# Reading an antibody interface on a peptidoglycan binding-like domain

A leucine at the very end of the target chain lay against the starting antibody's third heavy-chain loop. The target was a peptidoglycan binding-like domain-containing protein from Hyphomicrobiaceae, and the binder was an antibody Fv. All structures and binding outcomes here were computed, not measured.

Target sequence: MPCRPGSGPVEVCDGPPIRSNLRRGDNNDQVKTLQCTLKTYYGADLEVDGDFGRGTQAAVRAFQKKNGLSADGVVGNKTLEALL

Starting binder: VH: QVQLQQSDAELVKPGASVKISCKASGYTYNSFIIHWVKQKPEQGLEWIGYIVSLNGYTKYNEKFKGKATLTADKSSSTAYMQLNSLTSEDSAVYFCKMRLLRYWGQGTTLTVSS VL: DIVMTQSQKFMSTSLGNRVSVTCKASQNIDGFVAWFQQKPGQSPKTLIYSASNRLSGVPDRFTGSGSGTDFTLTINNVQSEDLAEYFCQQYESKPLTFGGGTKLEIK

Predicted structure:
Amino acid sequence: MPCRPGSGPVEVCDGPPIRSNLRRGDNNDQVKTLQCTLKTYYGADLEVDGDFGRGTQAAVRAFQKKNGLSADGVVGNKTLEALL
Amino acid sequence: QVQLQQSDAELVKPGASVKISCKASGYTYNSFIIHWVKQKPEQGLEWIGYIVSLNGYTKYNEKFKGKATLTADKSSSTAYMQLNSLTSEDSAVYFCKMRLLRYWGQGTTLTVSS
Amino acid sequence: DIVMTQSQKFMSTSLGNRVSVTCKASQNIDGFVAWFQQKPGQSPKTLIYSASNRLSGVPDRFTGSGSGTDFTLTINNVQSEDLAEYFCQQYESKPLTFGGGTKLEIK
Repeated sequence: MPCRPGSGPVEVCDGPPIRSNLRRGDNNDQVKTLQCTLKTYYGADLEVDGDFGRGTQAAVRAFQKKNGLSADGVVGNKTLEALL
Repeated sequence: QVQLQQSDAELVKPGASVKISCKASGYTYNSFIIHWVKQKPEQGLEWIGYIVSLNGYTKYNEKFKGKATLTADKSSSTAYMQLNSLTSEDSAVYFCKMRLLRYWGQGTTLTVSS
Repeated sequence: DIVMTQSQKFMSTSLGNRVSVTCKASQNIDGFVAWFQQKPGQSPKTLIYSASNRLSGVPDRFTGSGSGTDFTLTINNVQSEDLAEYFCQQYESKPLTFGGGTKLEIK
């Protein structure tokens, strides 16, 4: 049974739910949940560090493009609706 | 347009198992997430768990561990829920839905009767 | 587990009226509440997320409000097609939990 991280069963994103208005420069647990969601559910190549940097912005833009949204790299209401 | 088509209603005997399917179409993602929800008449909704097609990750409501087993086949865009050791308490309508809050399937009625 | 309580099981109203469906969480869930509509014989349809944000395609007459533990779905100018059961759901933490539902009748 592969158990990473931690030694239990496979864990998925358990942080606080994502709120609207996350963007470059934010550093918090909601950014961790966003990064985990993009990585684990949508296949983004991200570290889950809680720092909304260039990598996270690029991943949000890629998600937005795939969903037919404006690729501004900001998790506004339309992007959150697509994530939810 | 995302659409979720569930398998037909089932009438089964106590002690049997059943496997309900949920086929997704019209989505543009390289992965899909399917939640399962139980609705008993006049009682409301209970969340069973979800599965992520990308990697097979699952999360279960503790109440349903051992009762429900979630699997997915990405190549056919189909998620499955197997329910084991059926009793009358398992008689319900079961919904799949894509993502946490969005697209709902039409529901599958399970009747467990001797 | 977080208990979501809808204290009114049934409500009755007339066309054009305003109704409010309430939902109370057993602990602070910030604004992580969704509202669903289920018409007779149909699957649920999501109306509201994040307590107050309407999903695309949901009519303006549906509004959500509240934060913390007390949440309200308000239906303005009630229409005949609003005959349905309405559920709240919290998604602050797992397991996800639903209110018991409120059936709206329109006379």

The prefixes H: and L: mark the binder's heavy and light chains, and unprefixed residues belong to the target. Numbering is sequential along each chain. Each candidate was compared with the parent, the best design up to that point.

## Candidate 1

H:p.Tyr57Val replaced a CDR-H2 ring resting on Val10 and Val12. With this mutation, the binder's predicted hold stayed about the same, and the parent was kept. Valine touched Glu11 instead, suggesting that the ring was dispensable.

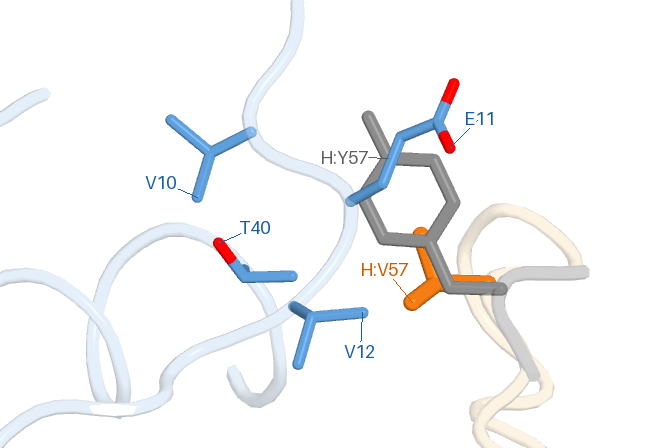
H:p.Tyr57Val near Val10, Glu11 and Val12, with the old side chain gray, the new one orange and target residues blue. These views use one predicted model apiece and draw its polar contacts as dashes; the text counts only contacts that most of the models share.

## Candidate 2

H:p.Arg102Lys altered a CDR-H3 residue salt-bridged to Glu81. The variant was predicted to roughly match the parent's affinity and was not adopted. Lysine preserved the bridge, so either positive side chain apparently sufficed.

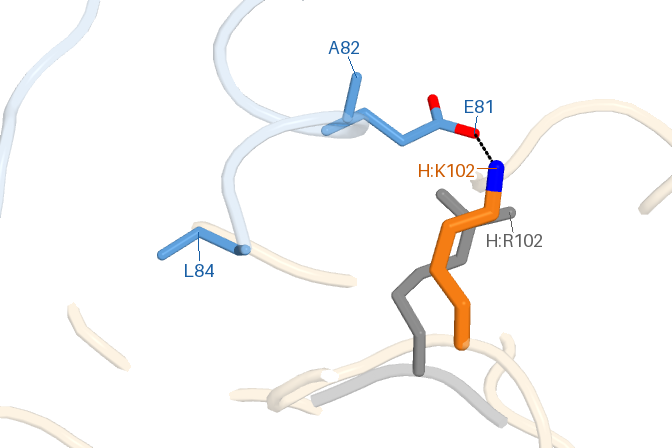
H:p.Arg102Lys near Glu81 and Leu84.

## Candidate 3

L:p.Phe32Met removed a CDR-L1 ring lying against Pro17 and Arg19. Predicted affinity decreased, and the parent stayed. The complex could not be modelled reliably, leaving the cause uncertain, though flexible methionine may substitute poorly for a flat ring.

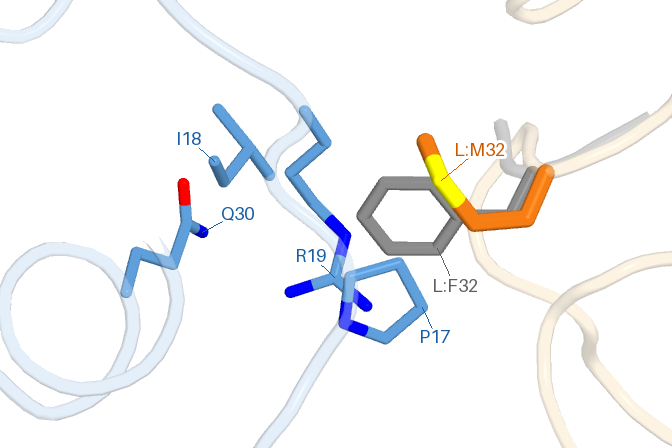
L:p.Phe32Met near Pro17 and Arg19.

## Candidate 4

L:p.Phe32Trp enlarged that same ring beside Pro17 and Arg19. Computed binding was weaker, and the mutation was dropped. Again no dependable pose emerged. Together, the two substitutions hinted that phenylalanine's particular size and shape mattered.

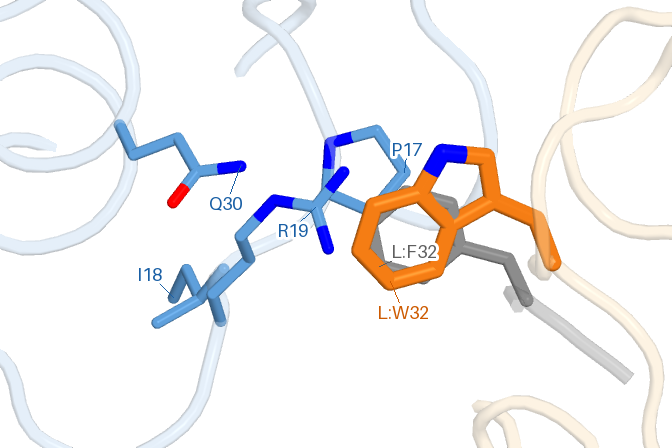
L:p.Phe32Trp near Pro17 and Arg19.

## Candidate 5

L:p.Leu55Ile changed a CDR-L2 contact with Glu81, while L:p.Glu92Leu changed a CDR-L3 residue that grazed Pro17. The pair seemed to enhance predicted affinity, and this design became the parent.

Isoleucine still met Glu81, and leucine settled against Pro17. L:Asp30 traded its Arg19 salt bridge for a backbone hydrogen bond. A nonpolar neighbour plausibly suited proline, but neither mutation was tested alone.

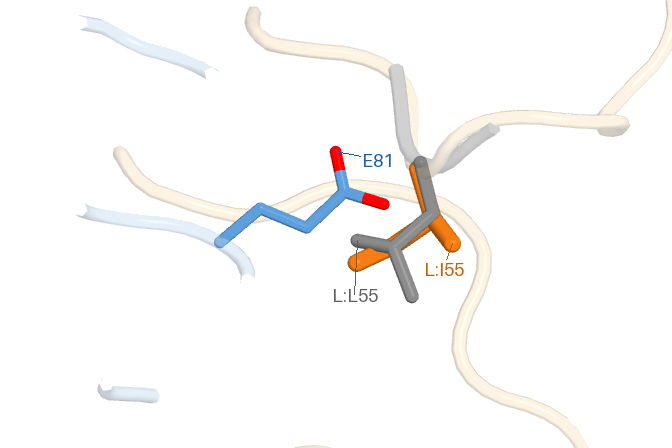
L:p.Leu55Ile beside Glu81.

## Candidate 6

L:p.Tyr91Ile and L:p.Leu92Gln replaced adjacent CDR-L3 residues resting on Pro17. With both present, the modelled hold loosened, so the parent remained. Both new side chains scarcely reached Pro17, and hydrogen bonds to Arg19, Tyr41 and Leu84 disappeared. Poorer coverage of the proline probably contributed.

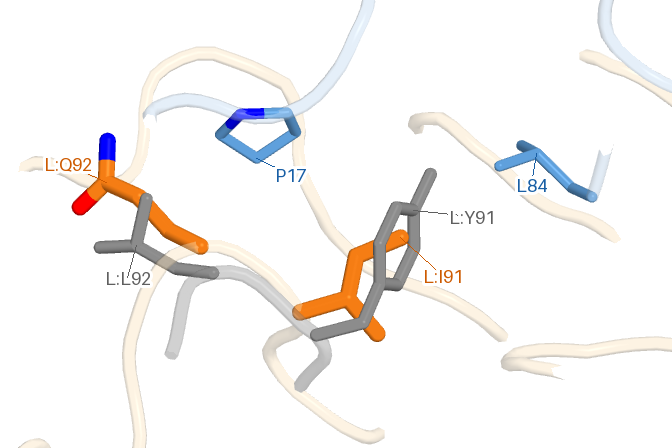
L:p.Tyr91Ile and L:p.Leu92Gln near Pro17 and Leu84.

## Candidate 7

H:p.Ile33Arg introduced a charge where CDR-H1 touched Tyr41 and Tyr42. The variant gained predicted affinity and became the parent.

Arginine lay against Tyr41, hydrogen-bonded to it and formed a salt bridge with Asp14. Its long stem and charged tip likely suited an aromatic surface with an acid nearby.

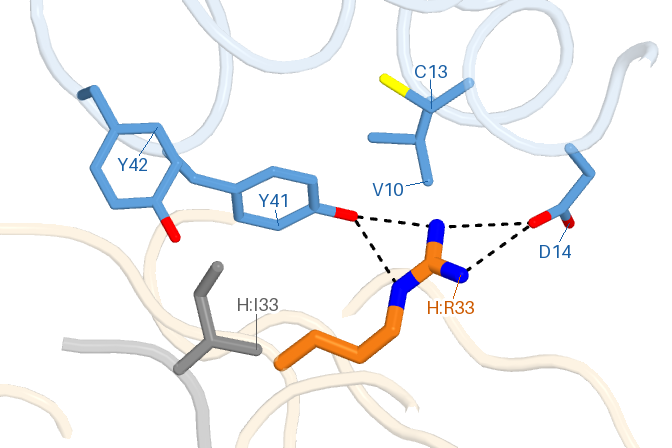
H:p.Ile33Arg near Asp14, Tyr41 and Tyr42.

## Candidate 8

H:p.Arg99Gly removed a CDR-H3 side chain that contacted Leu84 and hydrogen-bonded to Tyr42 and the Ala82 backbone. Expected affinity fell, and the parent was retained. Glycine made only marginal contact with Leu84, presumably leaving the space beside the target's terminus unfilled.

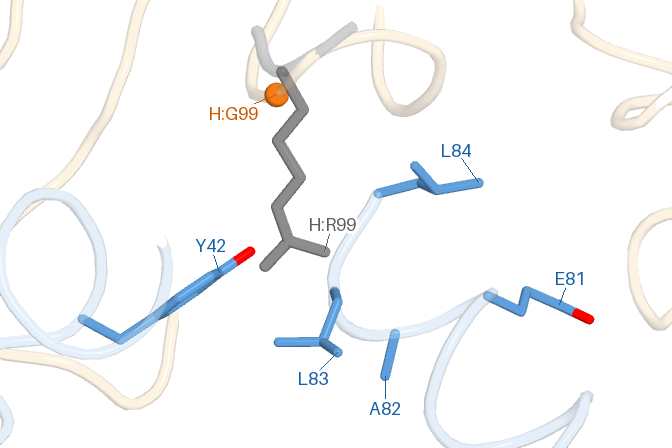
H:p.Arg99Gly near Tyr42, Ala82 and Leu84.

## Candidate 9

H:p.Tyr29Glu replaced a CDR-H1 ring that touched Tyr42, Phe63 and Lys66 and hydrogen-bonded to Asn67. Computed binding was tighter, making this the new parent.

Glutamate lay against Tyr41 and Tyr42, while neighbouring H:Thr28 gained packing against Lys66 and Asn67 and a hydrogen bond to Asn67. Removing the ring may have let the loop seat better.

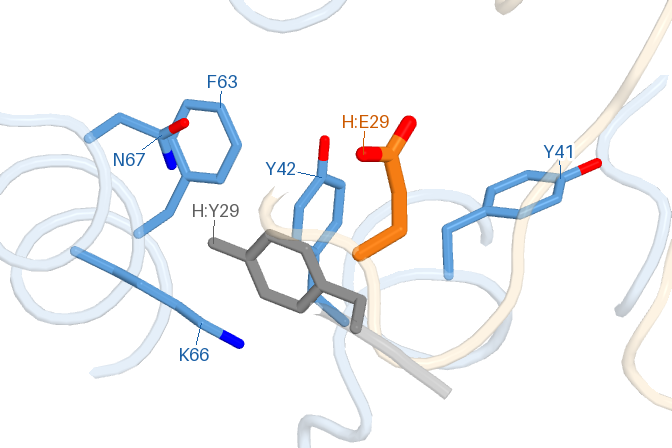
H:p.Tyr29Glu near Tyr41, Tyr42, Lys66 and Asn67.

## Candidate 10

H:p.Arg99Lys kept the charge of a residue that now touched Leu84 and hydrogen-bonded to the Ala82 backbone. It seemed to diminish predicted affinity and was set aside.

Lysine preserved both interactions and added a hydrogen bond to Tyr42, so local contacts did not explain the decline. Elsewhere, H:Thr28 lost hydrogen bonds to Lys66 and Asn67, which may have contributed.

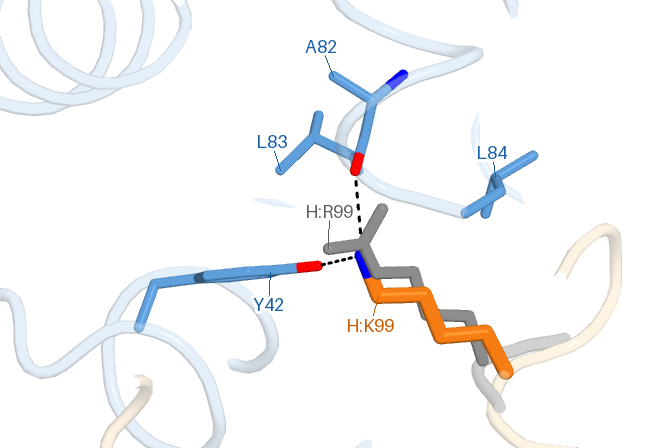
H:p.Arg99Lys near Tyr42, Ala82 and Leu84.

## Candidate 11

L:p.Asp30Glu lengthened a CDR-L1 residue whose backbone hydrogen-bonded to Arg19. The predicted hold was essentially unchanged, as was the parent. Glutamate formed a salt bridge with Arg19 instead, perhaps an even trade, since water competes for surface charges.

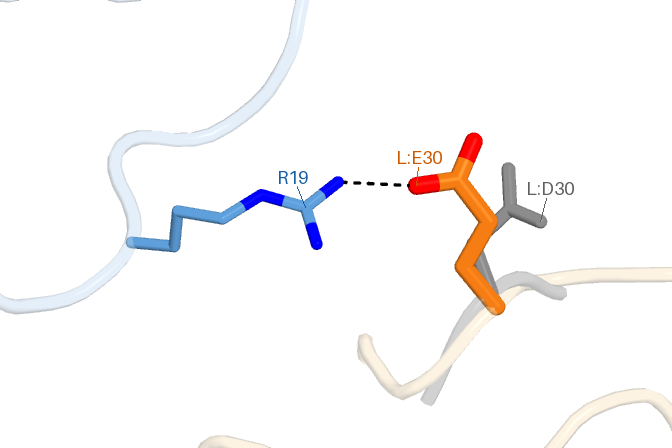
L:p.Asp30Glu beside Arg19.

## Candidate 12

H:p.Ser31Asp placed an acid where CDR-H1 shared a backbone hydrogen bond with Tyr41. The variant lost much predicted affinity and was discarded.

Aspartate formed a salt bridge with Lys66, but the pose shifted, separating H:Thr28 from Asn67 and H:Glu29 from Tyr41. The new charge pair apparently came at the expense of the loop's fit.

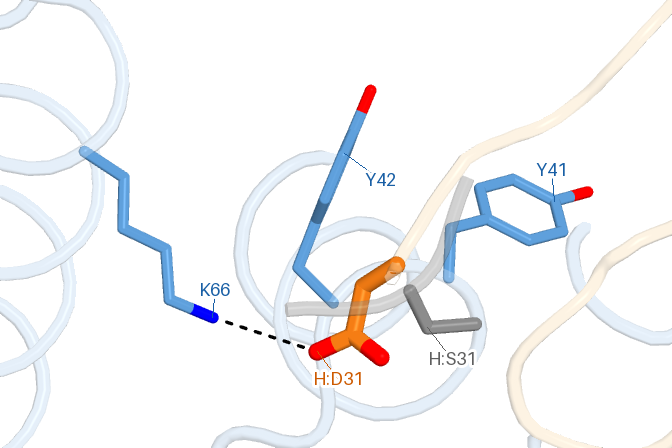
H:p.Ser31Asp near Tyr41 and Lys66, with the old binder laid onto the new pose.

## Candidate 13

L:p.Tyr91Val shortened the side chain covering Pro17. Expected affinity decreased, and the parent stood. Valine hardly reached the proline, and L:Asp30 lost its hydrogen bond to Arg19. Aromatic rings stack well on proline, which probably favoured tyrosine here.

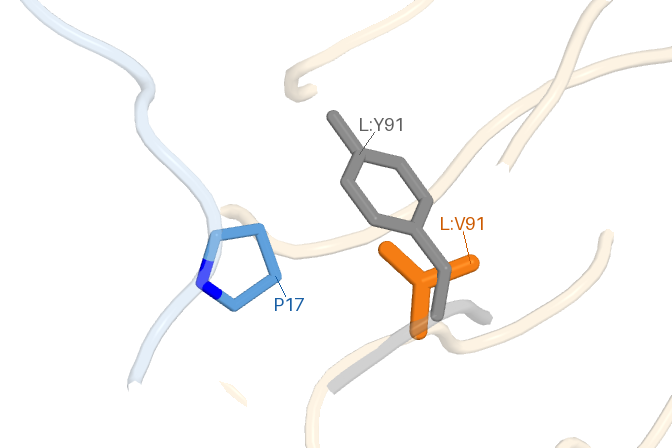
L:p.Tyr91Val beside Pro17.

## Candidate 14

H:p.Thr28Met changed a CDR-H1 residue that touched and hydrogen-bonded to both Lys66 and Asn67. Computed binding was about the same, so the parent was kept. Methionine retained the packing and the backbone bond to Lys66, suggesting that the lost Asn67 hydrogen bond was not essential by itself.

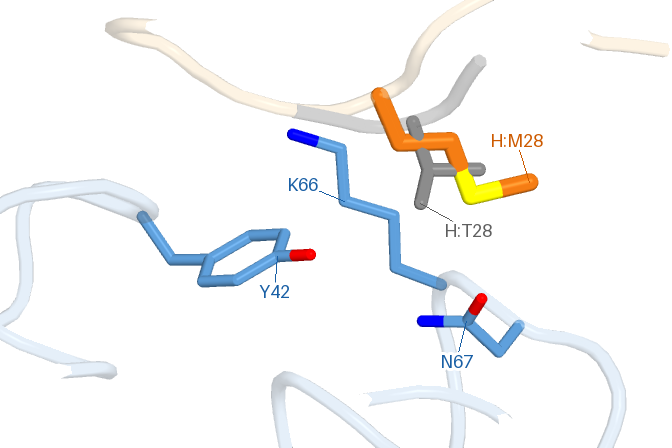
H:p.Thr28Met near Lys66 and Asn67.

## Candidate 15

L:p.Ile55Thr and L:p.Tyr91Met altered contacts with Glu81 and Pro17, respectively. Together they seemed to diminish predicted affinity sharply, and neither was kept. Each replacement only brushed its partner, and H:Thr28 lost contacts too. Reduced packing was a likely cause, although the mutations' separate shares were unknown.

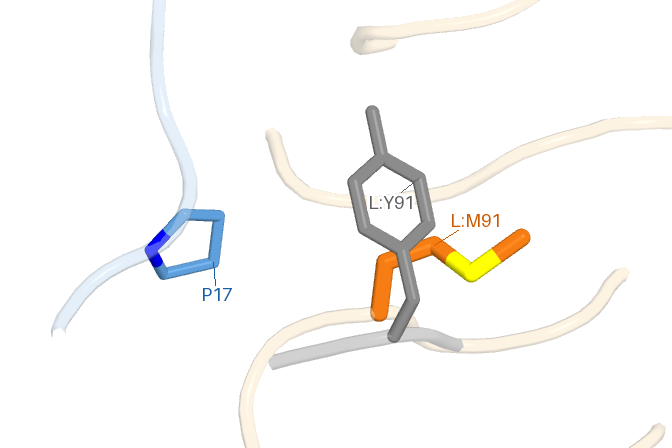
L:p.Tyr91Met beside Pro17.

## Candidate 16

H:p.Glu29Phe put a ring where glutamate met Tyr41 and Tyr42. The modelled hold loosened greatly, and the parent remained.

Phenylalanine touched only Tyr42, H:Thr28 lost Asn67, and H:Asn30 lost its hydrogen bond to Lys66. Aromatic bulk here seemed to unsettle the neighbouring residues.

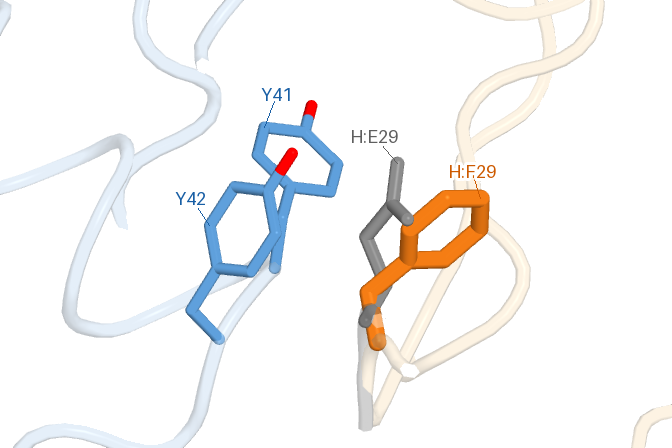
H:p.Glu29Phe near Tyr41 and Tyr42.

## Candidate 17

H:p.Glu29Tyr restored the original residue in place of the glutamate touching Tyr41 and Tyr42, while L:p.Phe32Tyr added a hydroxyl to the ring against Pro17 and Arg19. The variant lost predicted affinity and was not adopted.

H:Tyr29 regained its earlier contacts, while H:Thr28 lost those with Asn67. L:Tyr32 hydrogen-bonded to Gln30 and the Pro17 backbone but left Arg19. The result fitted the earlier preference for H:Glu29, without revealing the light-chain mutation's own effect.

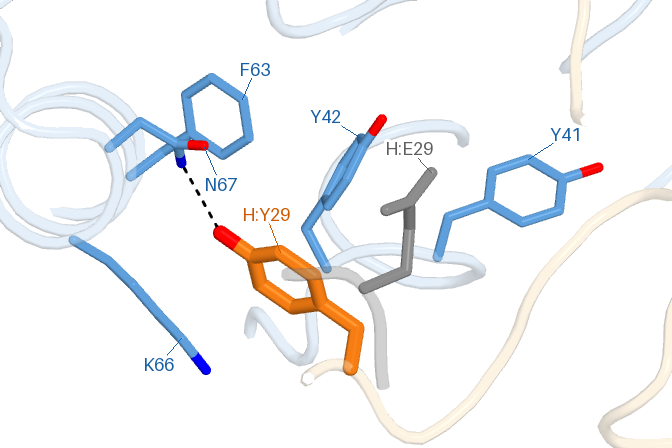
H:p.Glu29Tyr near Tyr41, Tyr42, Phe63, Lys66 and Asn67.

## Candidate 18

H:p.Tyr50Val removed a CDR-H2 ring that touched and hydrogen-bonded to Asp14, and L:p.Tyr91Lys replaced the ring on Pro17. Expected affinity dropped steeply, so the parent stayed. No trustworthy pose was obtained. Losing both rings was a plausible cause, but neither mutation could be singled out.

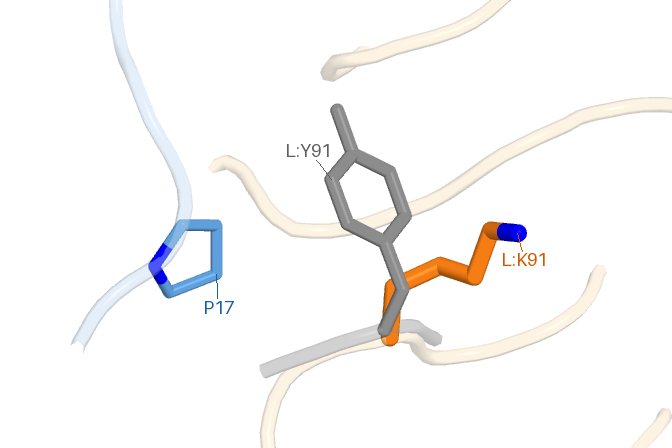
L:p.Tyr91Lys beside Pro17, with the variant laid onto the earlier design's pose.

## The resulting design

Candidate 9 was the best overall, carrying L:p.Leu55Ile, L:p.Glu92Leu, H:p.Ile33Arg and H:p.Tyr29Glu. It was predicted to bind far better than the starting antibody, with a confidently modelled interface.

Final binder: VH: QVQLQQSDAELVKPGASVKISCKASGYTENSFRIHWVKQKPEQGLEWIGYIVSLNGYTKYNEKFKGKATLTADKSSSTAYMQLNSLTSEDSAVYFCKMRLLRYWGQGTTLTVSS VL: DIVMTQSQKFMSTSLGNRVSVTCKASQNIDGFVAWFQQKPGQSPKTLIYSASNRISGVPDRFTGSGSGTDFTLTINNVQSEDLAEYFCQQYLSKPLTFGGGTKLEIK

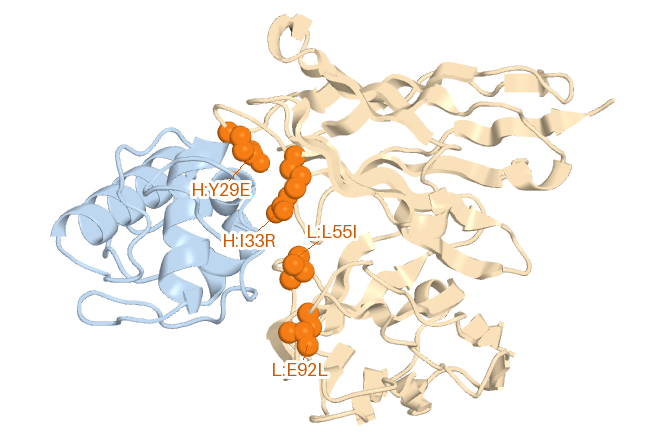
The whole final complex, with the target pale blue, the binder pale orange and side chains differing from the start as orange spheres.

## What the predictions favoured

At Tyr41, Tyr42, Lys66 and Asn67, the predictions favoured a closely seated CDR-H1, with glutamate at H:29, small neutral serine at H:31 and arginine at H:33. That arginine still touched Tyr41 in the final model, although its Asp14 salt bridge was absent. H:Tyr50 and L:Lys94 engaged Asp14 there.

Terminal Leu84 was held by backbone hydrogen bonds from H:Leu100, H:Leu101 and H:Arg102, with packing from L:Tyr49 and H:Arg99. Arginine was preferred at H:99, whereas either arginine or lysine served at H:102 opposite Glu81. Pro17 favoured the rings of L:Phe32 and L:Tyr91. Nonpolar L:Ile55 and L:Leu92 were favoured as a pair, while H:28, H:57 and L:30 tolerated the substitutions tried.

The predictions argued against rings at H:29, aspartate at H:31, methionine or tryptophan at L:32, and giving up the ring at L:91. An added salt bridge or hydrogen bond was no guarantee of better predicted binding, especially when neighbouring contacts were lost.